Q: The target is a protein-tyrosine-phosphatase from Hyphomicrobiales.

Target sequence: MTEPKIVAFVCLHGSAKSLIAAEYFSRLAQARGLELSGTTSGPEPDAEVPSNVIEGLLGRGIDARHRVPERVSAPALARAGHIVSFGCDLDGFVGANRAIERWDDCPAVSDDFDIAWTFITGRVGQLFDRLTAEV

Starting minibinder sequence: QERLIRARVAFYRRRGLTDAEARVARTLMLPAVAAGDRRMFERVARWAERRIARRARNRNGGHRDRDDQ

Structure prediction before any mutation:
């Protein structure tokens, strides 16, 4: 079984789509006692997580009040076993042949948190199942 | 029920919903109908209508709302 220890979720600001994805992925891993985690970052990080994201995640049982959006780093992406992007440009942060799973169709969190949550958690659940499946 | 969802999404597409937004609508509406989740179905419908309306305002030079990058 080739199970990655880290899945890196990257969106432009590192504070909404990728944060939701990372938190939910880590929750799934923790619920199963697996040594997997999701990370969140962005090439143009916000100074802080938007309040609607904090409140939406709290309503789903996830406390993101301690989070500070982080700048994407090439060393961190190199350590990740899998990379998901939400449409941001990662040139200069990954090697030319690095496979990136792209979720460019993710609806904006600012448009409707519950729509974005449902979309993201559906995709993350499918990814989690793929990464943890036994053959 | 899948036929009805395809017809509704096709209706949104004729009114300006993009290919990507149509995929989102189908992706969320199919499980909502299968689970009997009327609340989620109606929320996706309202979201699709908002996207159509925002796009119509932008074509007419209307004020730009939130930039969702």
């Amino acid at each position: 079984m080739t199970e990655p220890k880290i899945v890196a979720f990257v969106c432009l600001h590192g504070s909404a789509k990728s944060l939701i994805a990372a938190e939910y992925f880590s929750r799934l891993a923790q619920a199963r006692g697996l040594e997997l985690s999701g990370t969140t970052s962005g090439p143009e990080p916000d100074a802080e997580v938007p309040s609607n994201v904090i409140e939406g995640l709290l309503g789903r049982g996830i406390d993101a009040r301690h989070r500070v959006p982080e700048r994407v780093s090439a060393p961190a992406l190199a350590r990740a076993g899998h990379i998901v992007s939400f449409g941001c440009d990662l040139d200069g942060f990954v090697g030319a042949n690095r496979a990136i799973e792209r979720w460019d169709d993710c609806p904006a969190v600012s448009d409707d948190f519950d729509i974005a949550w449902t979309f993201i958690t559906g995709r993350v659940g499918q990814l989690f199942d793929r990464l943890t499946a036994e053959v | 029920q899948e036929r009805l969802i395809r017809a509704r999404v096709a209706f949104y597409r004729r009114r300006g919903l993009t290919d990507a937004e149509a995929r989102v609508a189908r992706t969320l509406m199919l499980p909502a109908v299968a689970a009997g989740d009327r609340r989620m179905f109606e929320r996706v419908a309202r979201w699709a209508e908002r996207r159509i309306a925002r796009r119509a305002r932008n074509r007419n030079g209307g004020h730009r709302d939130r930039d969702d990058q």

A: All structures and binding outcomes here are computational predictions, not measurements.

Q: The first trial is M40F, in the binder's helix 3. What happens?

A: It is predicted to improve binding. M40 rests against target T118, while F40 reaches I115 as well, so the broad ring probably covers this nonpolar patch more fully. Binder R50 also gains a hydrogen bond to the backbone of target D111. This becomes the baseline, the best design so far, on which trials build and against which they are judged.

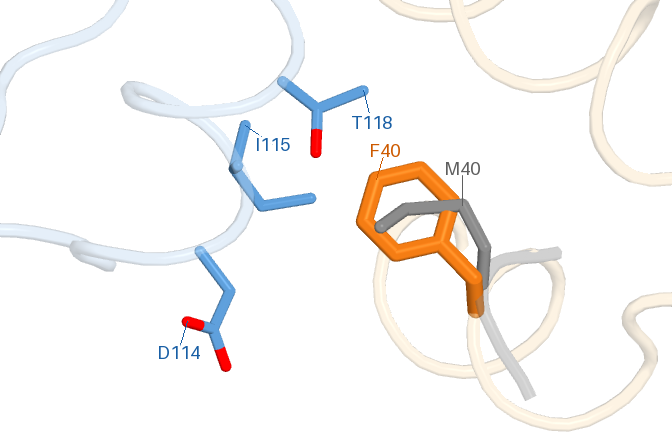
M40F beside target D114, I115 and T118, with the old side chain gray, the new one orange and target residues blue. Here and below, any dashes link polar atoms that lie close in one sampled model; only those that persist from model to model count as bonds in the text.

Q: What about R43K, in the same helix?

A: Predicted binding is about the same, so the baseline stays. Lysine keeps the positive charge and the salt bridges to target D112 and D114, which may be why it can stand in for arginine. Binder R50 loses its own bridge to D112.

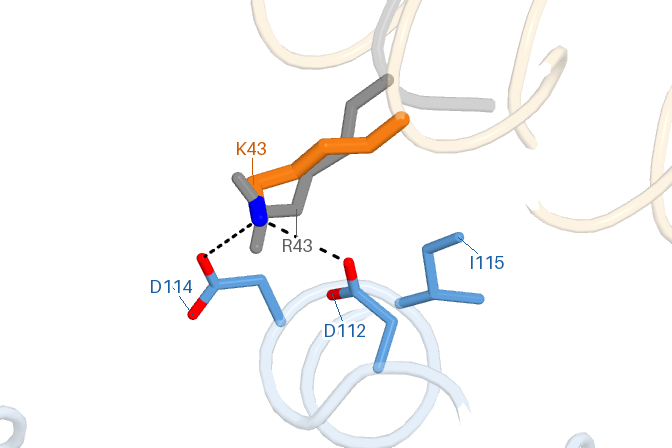
R43K with target D112, D114 and I115.

Q: And R50Y and R51N in helix 3, with Q69L at the tip of the tail?

A: The result is expected to be a weaker binder. Y50 lies against target D111 and N51 only grazes it, whereas the arginines formed salt bridges to D112 and D111. L69 gives up hydrogen bonds to target D46 and the backbone of V109 and S110. Binder A20 newly meets target D105, but the polar losses plausibly outweigh that. None of the substitutions is kept.

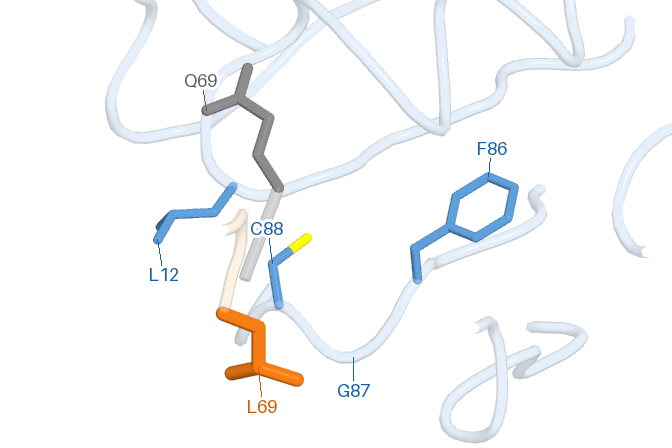
Q69L near target L12, F86, G87 and C88, with the old binder overlaid on the new pose.

Q: How does L28N in helix 2 fare alongside R43M and Q69Y?

A: The combination is predicted to impair binding severely and is dropped. No reliable complex emerges, so the new contacts are unknown. Asparagine puts a polar group where leucine met target T118 and F119, and methionine lacks R43's charge. Either could matter, as could the bulky tyrosine.

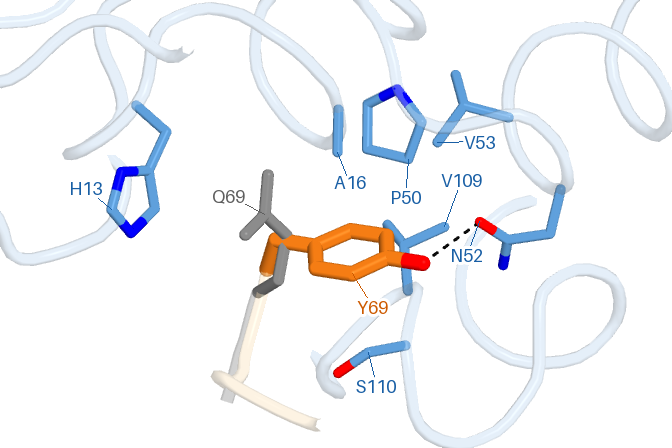
Q69Y among target H13, A16, P50, N52, V53, V109 and S110.

Q: What comes of V24L in helix 2, F40I, and R66K in the tail?

A: This is expected to be a far weaker binder, again without a trustworthy pose, and it is discarded. In the baseline, V24 nestles against target D105, P107 and F119, F40 covers target I115 and T118, and R66 has no lasting partner. Since the substitutions preserve nonpolar character or charge, shape may be the problem, though no single change can be blamed.

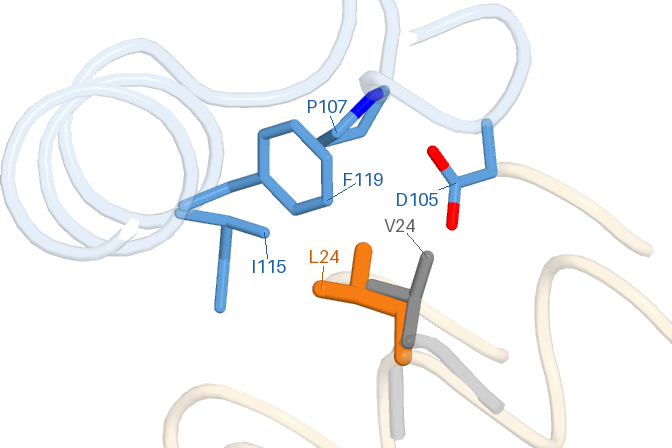
V24L with target D105, P107, I115 and F119.

Q: And L28V by itself?

A: It leaves predicted binding essentially level, and L28 stays. Valine still meets target T118 and F119 and adds I115. Binder A20 and R23 pick up target D105, and binder T27 reaches F119, while binder V24 loses D105 and W47 loses target P107. A smaller nonpolar residue seems tolerable, with gains and losses balancing.

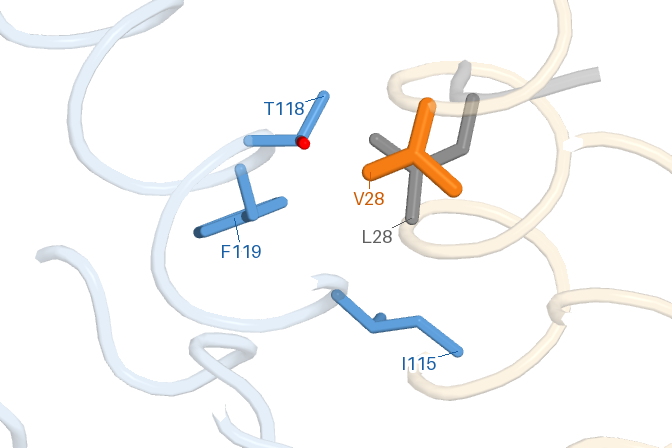
L28V beside target I115, T118 and F119.

Q: The next trial combines P31I in helix 2 with R51Q and Q69N. What is the result?

A: A stronger binder is expected. P31 had no consistent contact, but I31 leans on target T118, and removing proline may also steady the helix. Q51 replaces a salt bridge to target D111 with a hydrogen bond. N69 keeps the backbone pairing with target V109 and S110, trading the D46 hydrogen bond for contact with A16. Binder F40 adds target D114, while R50 loses its bond to the D111 backbone. The credit cannot be divided, and all three substitutions join the baseline.

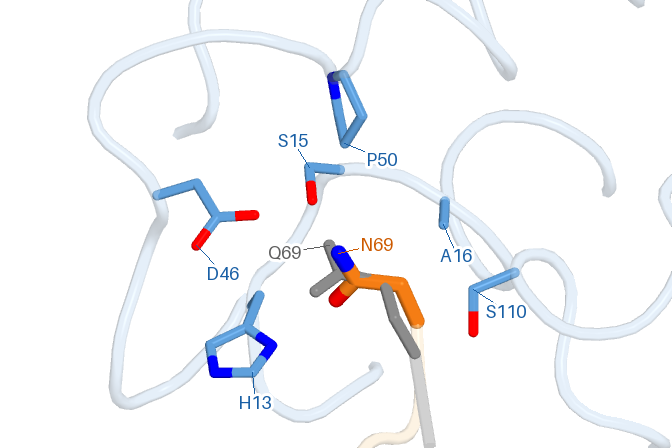
Q69N among target H13, S15, A16, D46, P50 and S110.

Q: From there, what do L28M, R43Y and Q51I do?

A: They are predicted to impair binding greatly. Y43 hydrogen-bonds to target D112 and D114 but cannot form salt bridges, and I51 loses the hydrogen bond to D111. M28 adds target F119, yet binder I31, F40 and W47 lose target T118, D114 and P107 respectively. Poorer pairing with the acidic patch and disturbed packing may both contribute. The baseline holds.

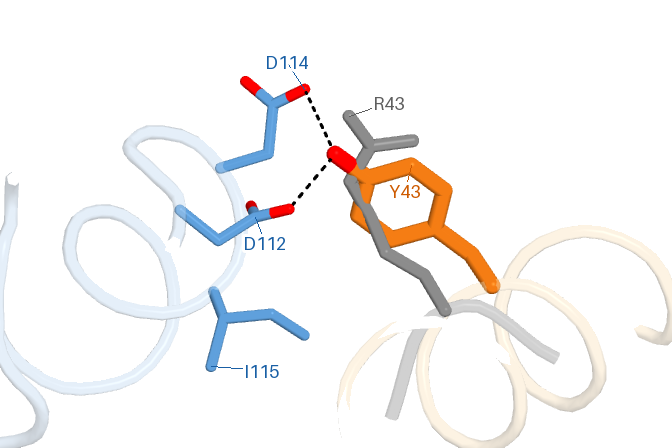
R43Y with target D112, D114 and I115.

Q: How about A20K, in helix 2?

A: Little change in binding is predicted, so it is not adopted. Alanine only brushes target D105, while lysine lies against it and forms a salt bridge to D104. The cost of ordering and desolvating a flexible lysine may cancel the gain.

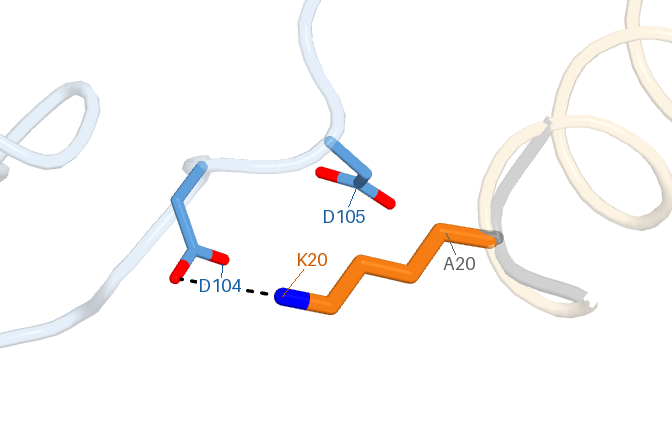
A20K beside target D104 and D105.

Q: And R64D, which reverses a charge in the tail?

A: The variant is expected to bind about as well as the baseline, which stays. Neither residue holds a steady contact with the target, which probably explains the indifference.

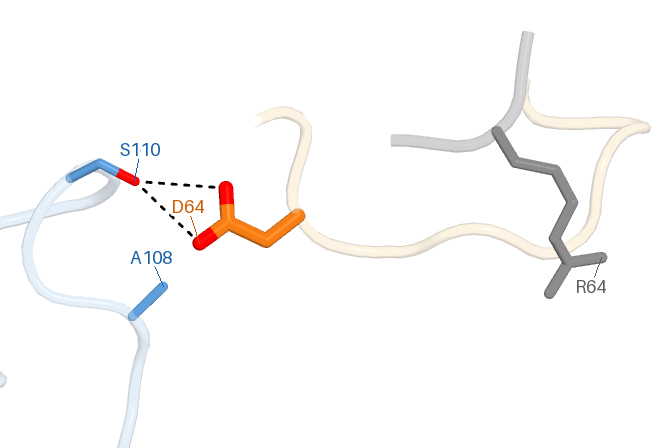
R64D near target A108 and S110, with the old binder overlaid on the new pose.

Q: What does L28W do?

A: This lone substitution is predicted to impair binding drastically and is not kept. L28 sits against target T118, but with tryptophan the binder cannot be placed reliably. Given that valine is tolerated in an earlier trial, the large ring probably does not fit.

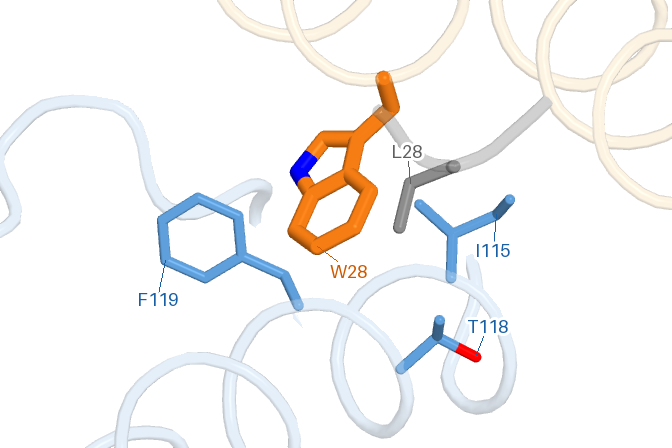
L28W with target I115, T118 and F119.

Q: What about V24T?

A: It yields what is expected to be a weaker binder. Threonine keeps valine's contacts with target P107 and F119 and hydrogen-bonds to the D105 backbone. The shapes are similar, so the likely cost is placing a hydroxyl in largely nonpolar surroundings, which the new bond does not repay. V24 stays.

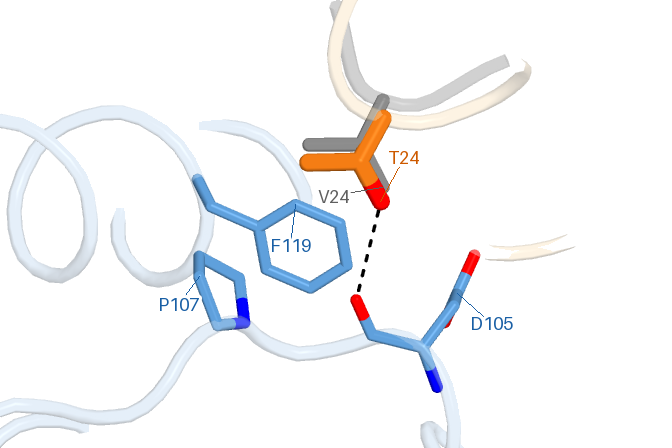
V24T beside target D105, P107 and F119.

Q: What happens with R43G, R50H and Q51M, all in helix 3?

A: A much weaker binder is expected, so the baseline is unchanged. There is no dependable pose from which to read new contacts. In the baseline, these three residues engage target D111, D112 and D114 through salt bridges and a hydrogen bond. Glycine, a mostly neutral histidine and methionine are probably poor replacements, and glycine may also loosen the helix.

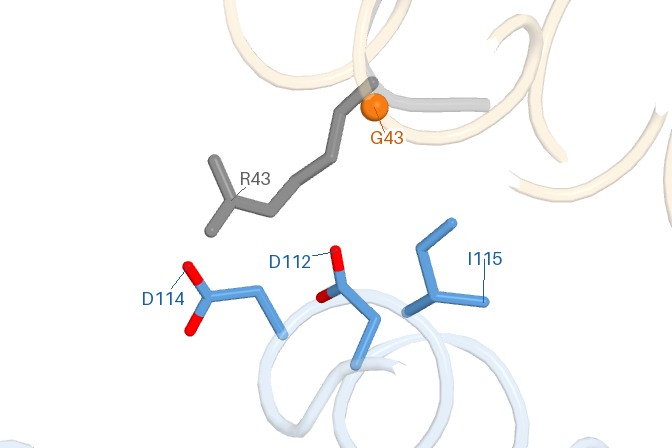
R43G with target D112, D114 and I115, the variant overlaid on the earlier design's pose.

Q: How do R50I, Q51N and the tail substitution D68E turn out?

A: Together they are predicted to impair binding, and they are set aside. I50 loses the salt bridges to target D111 and D112, and the shorter N51 no longer holds D111. E68 bridges to target K17 and rests on A108, both of which D68 hardly reached, but this apparently cannot offset the losses along helix 3.

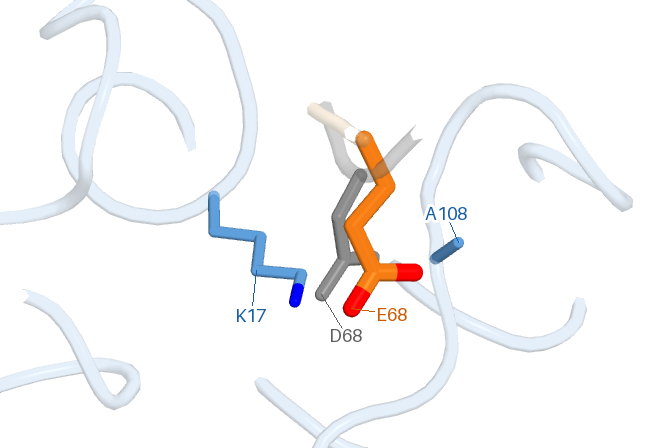
D68E beside target K17 and A108.

Q: And T27L in helix 2, with R43K and D68S?

A: Predicted binding hardly moves, and the baseline stays. Neither residue at position 27 has a stable partner, K43 preserves the salt bridges to target D112 and D114, and S68 settles against target L12. Binder R50 loses its bridge to D112 but bonds to the D111 backbone, and binder W47 also meets D111. Once more, lysine appears able to do arginine's job at position 43.

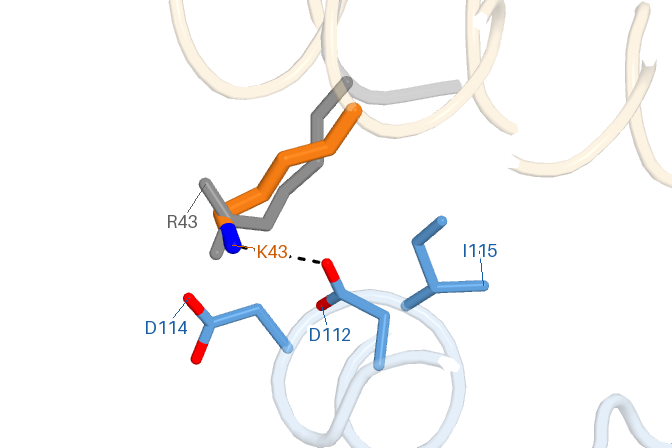
R43K beside target D112, D114 and I115.

Q: What is the effect of F40S, R43W and N69V?

A: They are predicted to impair binding sharply and are rejected. The binder adopts a different pose. S40 loses phenylalanine's contacts with target D114, I115 and T118. W43 lies against those residues but forms no salt bridges, and V69 lets go of target A16, V109 and S110. Three parts of the interface change at once, so their shares of the loss are unknown.

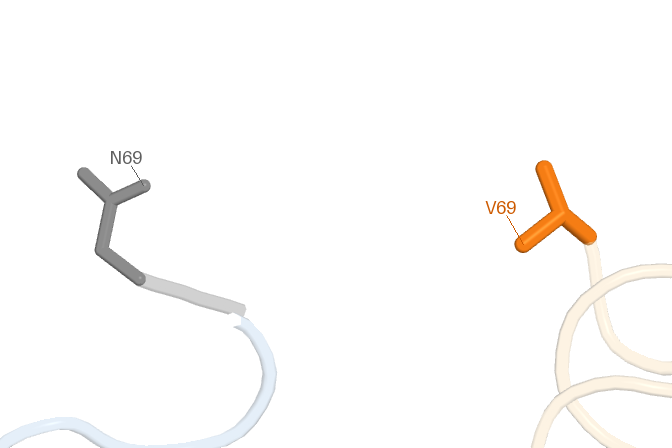
N69V with the old binder overlaid on the new pose and no target residue near enough to draw.

Q: Which design is best overall?

A: It is the one carrying M40F, P31I, R51Q and Q69N. It is expected to be a far stronger binder than the start, and its interface is modelled with confidence.

Final sequence: QERLIRARVAFYRRRGLTDAEARVARTLMLIAVAAGDRRFFERVARWAERQIARRARNRNGGHRDRDDN

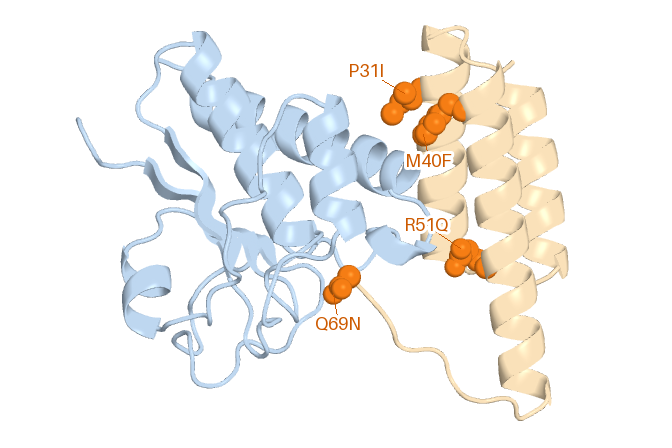
The whole final complex, with the target pale blue, the binder pale orange and side chains that differ from the start as orange spheres.

Q: So what does this target want from a binder?

A: The predictions favor well-fitted nonpolar side chains over target P107, I115, T118 and F119, supplied by binder V24, L28, I31, F40 and W47. Phenylalanine at 40 is the only gain traced to a single substitution. Position 24 prefers valine to polar threonine, and position 28 accepts leucine or valine but not bulky tryptophan.

Beside that patch, they favor positive charges and hydrogen-bond donors facing target D111, D112 and D114. In the binder, that means arginine or lysine at 43, arginines at 50 and 54, and a long polar residue such as glutamine at 51. Every variant that removes the charge at 43 or 50 is predicted to bind more weakly, though each also carries other substitutions.

At the tail's tip, asparagine or glutamine at 69 allows backbone pairing with target V109 and S110, while the combinations with nonpolar or aromatic residues there are disfavored. A new salt bridge at the rim, as from binder position 20, brings no clear predicted benefit, so the predictions favor preserving the nonpolar fit and its charged border over adding peripheral contacts.